Engineer: The target is the extradiol ring-cleavage dioxygenase LigAB LigA subunit domain-containing protein from Ktedonobacteria.

Target sequence: MSWKMINRILGLASVNQNFRQQLQRDPRATLEAYGFELTSEELEAICSYASLPFLQFCRRLMEDFGQDETIQ

Starting nanobody, numbered sequentially along the chain: QVKLEESGGGLVQAGGSLRLSCAASGRTDDIFSYGWFRQTPGKERELVAAIFLIIGLIHYADSVKGRFTISRDNAKSTVYLQMNSLKPEDTAVYYCAAVLSSDGREYWGPGTQVTVSS

The predicted pose of the binder on its target:
């Protein structure tokens, strides 16, 4: 997952309460509706921790994807 | 618009320390995150450390955890990377990046060379 994609997810979830609530309730539908282009593996990972408390969600996302090599 | 400029790179012996600085100027009030990246020839840039200002999250790559520290000075719009216990594998061009919350645009500095001799 790219640095730009990570910042879009975390940024929206931080400042947009509707996005955050929708993401926690129905992560797959929400990510699709907002136009995120994620692999099946990325979607499954995010879905698996989307219901966690928000800070823990952000930490998990960074642990899983923050060490990916690409900036693209 | 945001402009980023790195400084503090150079030549250092293994086991040594360096502190990189990233000075941000322009519309810095809207910055959501800063990241330090590094790149060696023939490889893609890799994330070294990130700080997310609104949520208060700091993240490090496993290869630098415990050795590097990201910090910032809010009054000067400056982000730092303190690099301790440097290894030859840390040799790279180090880039500062920032992302704005308002438009999601990412800005990159020109980079600073860090060379760690064995």
């Amino acid at each position: 997952m790219s640095w730009k994609m990570i910042n879009r997810i975390l940024g929206l979830a931080s400042v947009n309460q509707n996005f955050r609530q929708q993401l926690q309730r129905d992560p797959r539908a929400t990510l699709e509706a907002y136009g995120f282009e994620l692999t099946s593996e990325e979607l499954e990972a995010i879905c698996s921790y989307a219901s966690l408390p928000f800070l823990q969600f952000c930490r998990r996302l960074m642990e899983d994807f923050g060490q990916d090599e690409t900036i693209q | 618009q945001v402009k980023l400029e790195e400084s503090g790179g150079g030549l250092v012996q293994a086991g040594g320390s360096l502190r990189l600085s990233c000075a941000a100027s322009g519309r810095t009030d809207d910055i959501f995150s800063y990241g330090w990246f590094r790149q060696t020839p023939g490889k893609e840039r890799e994330l070294v450390a990130a700080i997310f200002l609104i949520i208060g999250l700091i993240h490090y790559a496993d290869s630098v955890k415990g050795r590097f520290t990201i910090s910032r000075d809010n009054a000067k719009s400056t982000v730092y990377l303190q690099m301790n216990s440097l290894k030859p594998e840390d040799t790279a061009v180090y880039y500062c990046a920032a992302v704005l919350s308002s438009d999601g645009r990412e800005y990159w500095g020109p980079g600073t060379q860090v060379t760690v001799s064995s």

Analyst: All structures and binding effects here are computed estimates, with no experimental test behind them.

Engineer: What does A50E do in the binder's CDR2?

Analyst: It is predicted to diminish binding sharply. The binder's Ala50 rests against the target's Trp3, and with glutamate there the complex has no reliable arrangement. A larger, charged side chain probably fits poorly where a methyl group meets the indole ring.

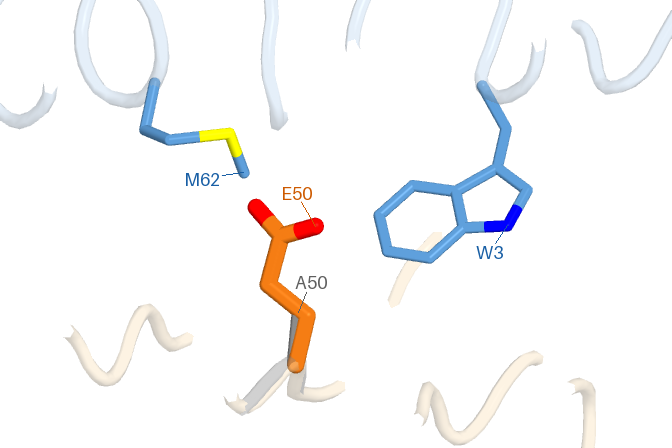
A50E overlaid on the earlier design's pose, with the old side chain gray, the new one orange, and target residues Trp3 and Met62 blue. Each close-up shows one of several predicted models, with close polar atoms joined by dashes; some don't hold up in repeat predictions, and the text doesn't count them.

Engineer: And H59D, also in CDR2?

Analyst: That is computed to be strongly unfavorable. The binder's His59 lies against the target's Met62, whereas the aspartate variant cannot be placed with confidence. A short carboxylate is likely a poor replacement for a ring beside nonpolar methionine.

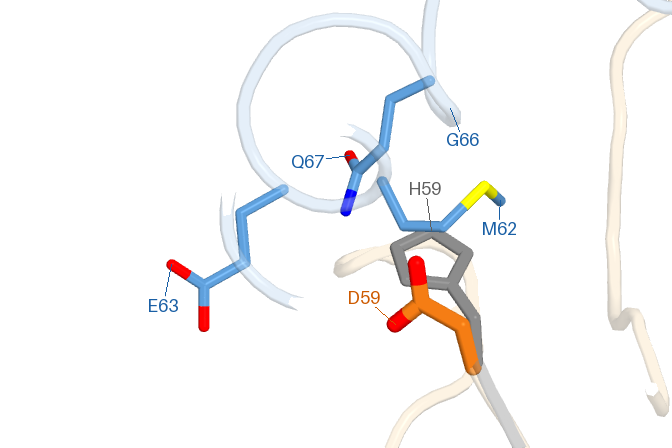
H59D overlaid on the earlier design's pose, with target residues Met62, Glu63, Gly66 and Gln67.

Engineer: How does G104W in CDR3 fare?

Analyst: It is predicted to boost binding, and this variant becomes the best design so far. Glycine has no consistent contact, but tryptophan lies across the target's Asn7, Arg8 and Gly11. Its broad ring plausibly covers helix surface left open by Gly11's lack of a side chain. The binder's Ile55 and Glu106 also gain contact with the target's Leu10 and Trp3, respectively, while binder Leu57 trades target Met62 for Leu55.

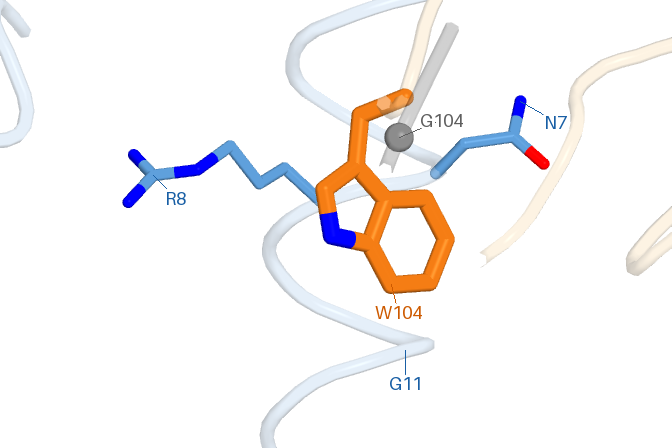
G104W with target residues Asn7, Arg8 and Gly11.

Engineer: With G104W carried forward, what about G35N in CDR1?

Analyst: The substitution is computed to be highly unfavorable. The binder's Gly35 only grazes the target's Trp3, while asparagine presses against it and adds a hydrogen bond. However, binder Leu47 and Trp104 lose contact with target Gly66 and Arg8, respectively, and binder Glu106 loses its hydrogen bond to the backbone of target Lys4. The added bulk may keep the surfaces from settling together.

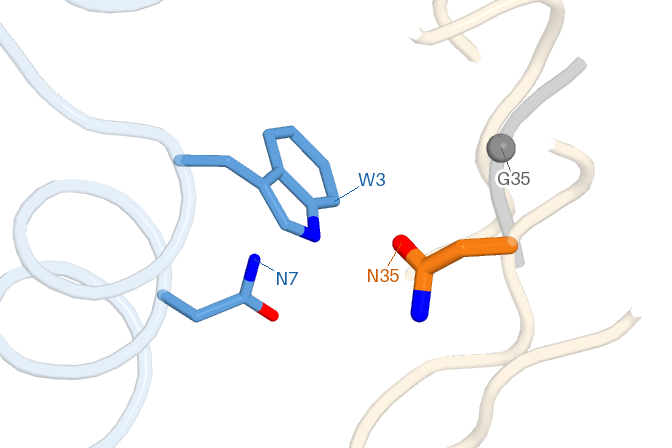
G35N with target residues Trp3 and Asn7.

Engineer: What happens with W104N in CDR3?

Analyst: It is predicted to diminish binding greatly. Asparagine still touches the target's Arg8 and hydrogen-bonds to its Lys4 backbone, but gives up tryptophan's contacts with Asn7 and Gly11. Binder Leu57 also leaves target Leu55. The hydrogen bond apparently cannot replace the ring's coverage.

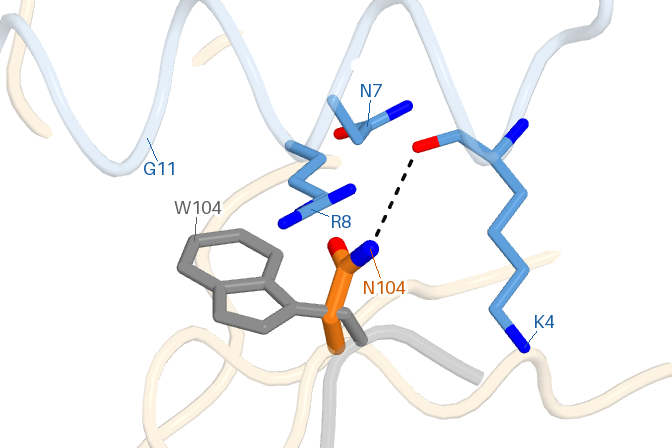
W104N with target residues Lys4, Asn7, Arg8 and Gly11.

Engineer: How about F52Q in CDR2?

Analyst: This one is computed to be very unfavorable. The binder's Phe52 nestles among the target's Trp3, Leu10 and Met62, and the glutamine variant has no dependable placement. That hydrophobic cluster probably offers a polar amide little in return for shedding water.

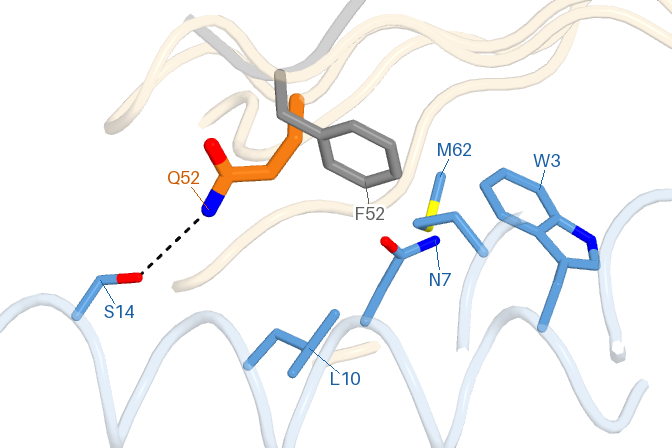
F52Q with target residues Trp3, Asn7, Leu10, Ser14 and Met62.

Engineer: And F52N at the same position?

Analyst: It too is predicted to diminish binding severely, leaving the binder's position uncertain. Asparagine is polar and shorter than glutamine, so it seems ill suited to spanning the target's Trp3, Leu10 and Met62 as phenylalanine does.

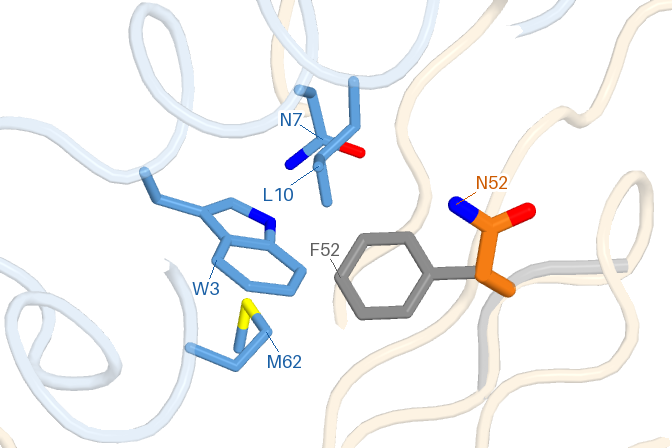
F52N overlaid on the earlier design's pose, with target residues Trp3, Asn7, Leu10 and Met62.

Engineer: What is the effect of E106F in CDR3?

Analyst: It is computed to be unfavorable. The binder's Glu106 touches the target's Trp3 and Lys4 and hydrogen-bonds to the latter's backbone. Phenylalanine keeps Trp3 and reaches the target's Ile71 but loses Lys4, and binder Val99 comes away from Trp3. The ring's new contact seems not to repay those losses.

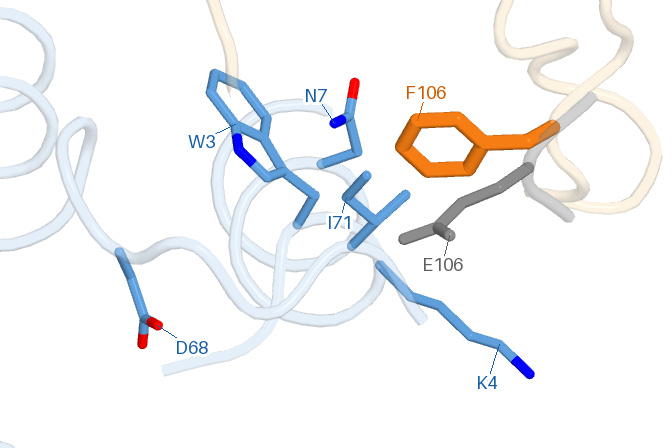
E106F with target residues Trp3, Lys4, Asn7, Asp68 and Ile71.

Engineer: What does H59D do now that the binder carries G104W?

Analyst: Again it is predicted to diminish binding sharply. Histidine touches the target's Met62 in this background too, and aspartate yields no trustworthy complex. The added CDR3 contacts apparently cannot compensate for this change in CDR2.

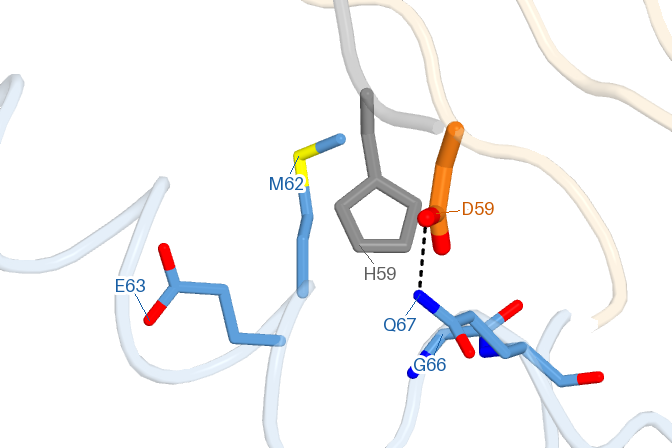
H59D with target residues Met62, Glu63, Gly66 and Gln67.

Engineer: How about E106V in CDR3?

Analyst: That is computed to be favorable, making G104W/E106V the best design so far. Valine keeps glutamate's contacts with the target's Trp3 and Lys4, though not the hydrogen bond. A compact nonpolar group may fill this spot without the cost of partly burying a charge. Elsewhere, binder Tyr60 gains a backbone hydrogen bond with target Gln67, while binder Leu57 and Val99 lose target Arg59 and Trp3, respectively.

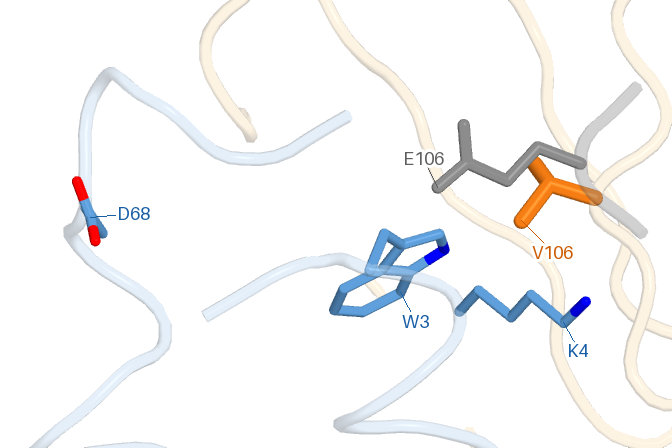
E106V with target residues Trp3, Lys4 and Asp68.

Engineer: Keeping both substitutions, what does F52M do in CDR2?

Analyst: It is predicted to diminish binding greatly. The binder sits differently, with methionine touching the target's Leu10 and Ser14 where phenylalanine touches Trp3, Leu10 and Met62. Since methionine is also hydrophobic, the ring's flat, rigid shape probably matters as well.

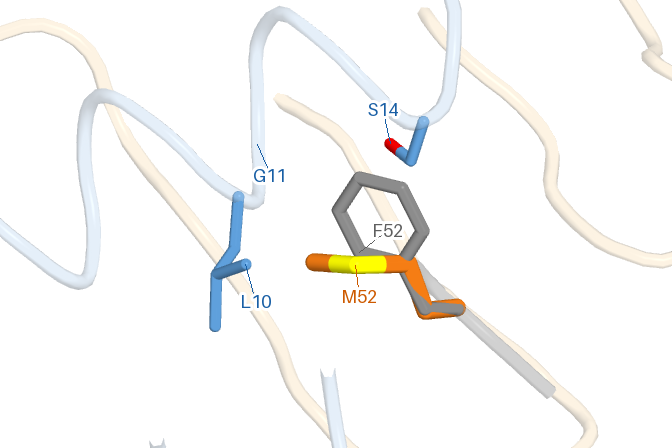
F52M with the old binder overlaid on the new pose, showing target residues Leu10, Gly11 and Ser14.

Engineer: And S33K in CDR1?

Analyst: The change is computed to be strongly unfavorable. The binder's Ser33 hydrogen-bonds to the target's Asn7, and no convincing arrangement emerges with lysine. A long, charged side chain likely cannot fit where the small hydroxyl does.

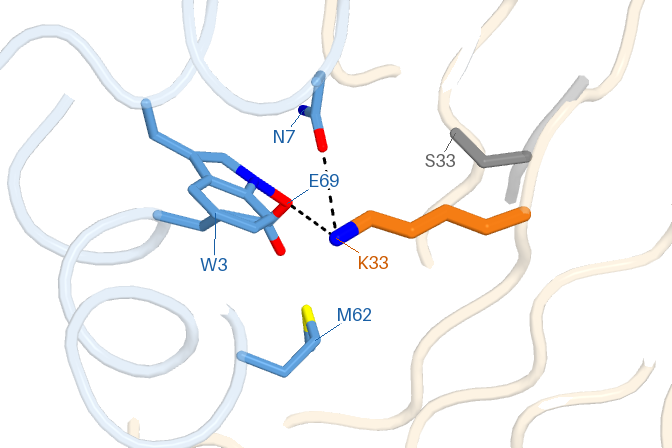
S33K with target residues Trp3, Asn7, Met62 and Glu69.

Engineer: What about the charge reversal R105D in CDR3?

Analyst: Predicted binding is essentially unchanged, so the binder keeps Arg105. Arginine has no lasting target contact, while aspartate forms a salt bridge with the target's Lys4. Meanwhile binder Trp104 loses target Asn7. These effects may cancel, or the salt bridge may be worth little in competition with water.

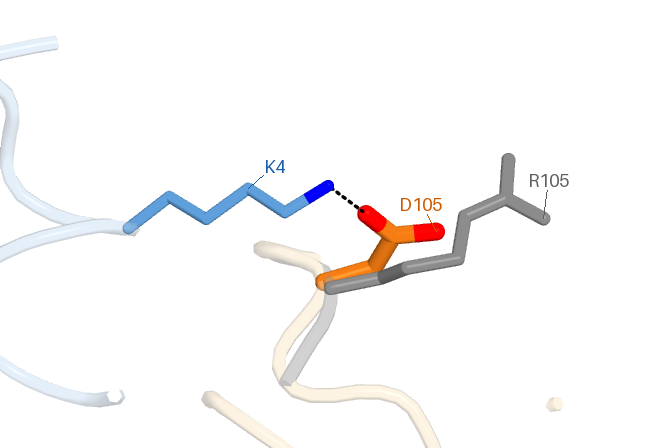
R105D with target residue Lys4.

Engineer: How does W104Q fare in the same loop?

Analyst: It is predicted to diminish binding steeply. Glutamine touches the target's Arg8 and hydrogen-bonds to its backbone, but lacks tryptophan's contacts with Asn7 and Gly11. Binder Ile55 also loses target Phe54, and binder Tyr60 its bond with target Gln67. As with asparagine, an amide seems unable to stand in for the broad ring.

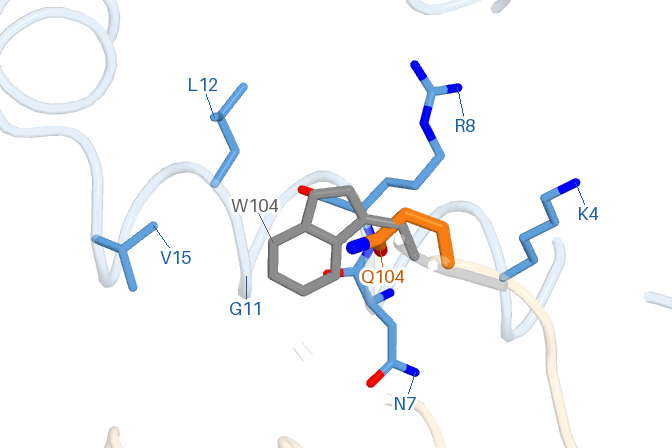
W104Q with target residues Lys4, Asn7, Arg8, Gly11, Leu12 and Val15.

Engineer: What happens with V106D, also in CDR3?

Analyst: It is computed to be unfavorable. Aspartate keeps valine's contact with the target's Lys4 and adds a salt bridge to it, but loses Trp3. Binder Leu57 and Val99 regain target Arg59 and Trp3, respectively, while binder Phe37 loses target Ile71. Touching both Trp3 and Lys4 from this position appears more valuable than pairing charges.

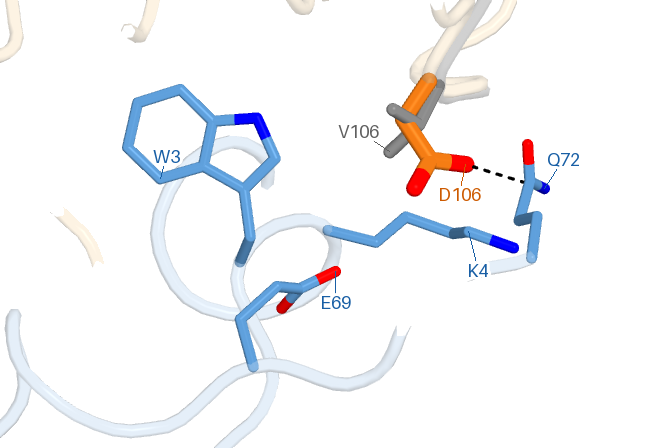
V106D with target residues Trp3, Lys4, Glu69 and Gln72.

Engineer: And S33I in CDR1?

Analyst: It is predicted to diminish binding severely, and the complex cannot be modeled reliably. Isoleucine's side chain cannot make serine's hydrogen bond to the target's Asn7. Taken with lysine, this suggests a need for small size, the hydroxyl, or both.

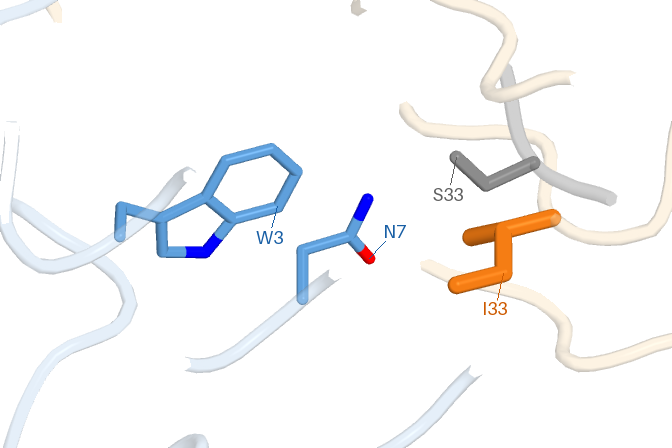
S33I with target residues Trp3 and Asn7.

Engineer: Which design is best overall?

Analyst: The G104W/E106V variant. Together these substitutions are predicted to boost binding greatly over the starting nanobody, and the interface is modeled with confidence.

Final sequence: QVKLEESGGGLVQAGGSLRLSCAASGRTDDIFSYGWFRQTPGKERELVAAIFLIIGLIHYADSVKGRFTISRDNAKSTVYLQMNSLKPEDTAVYYCAAVLSSDWRVYWGPGTQVTVSS

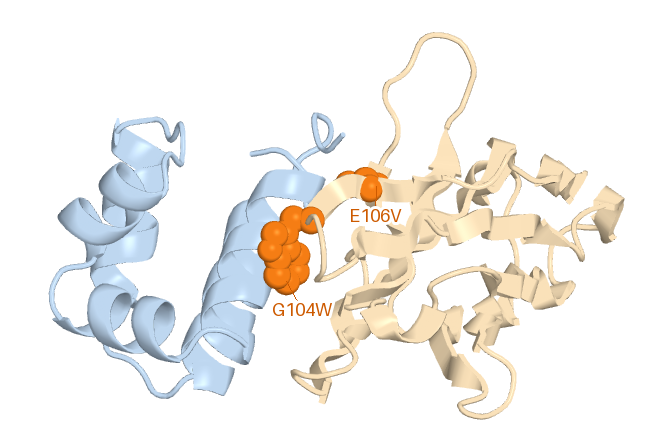
The whole final complex, with the target pale blue, the binder pale orange, and the G104W/E106V side chains as orange spheres.

Engineer: What does this target want from a binder?

Analyst: The predictions favor close, mostly nonpolar coverage of its helices. The target's Trp3 is central, surrounded by the binder's framework residues Phe37 and Leu47 and its loop residues Ala50, Phe52 and Val106. Binder Phe32, Ile55 and Leu57 extend that coverage over target Leu10, Gly11, Phe54 and Cys58, although no variant probes those three positions.

Among the side chains tried on the binder, the predictions prefer aromatic rings at 52 and 104, compact valine at 106, and very small residues at 35 and 50. They also favor keeping binder Ser33, which hydrogen-bonds to target Asn7, and binder His59, which touches target Met62 and joins binder Tyr60 and Asp62 in hydrogen bonding with target Gln67.

They argue against acidic residues at binder positions 50 and 59, added bulk at 33 and 35, amides at 52 and 104, methionine at 52, and phenylalanine or aspartate at 106. A new hydrogen bond or salt bridge from a substituted side chain brings no predicted gain in these variants, where it comes with lost packing.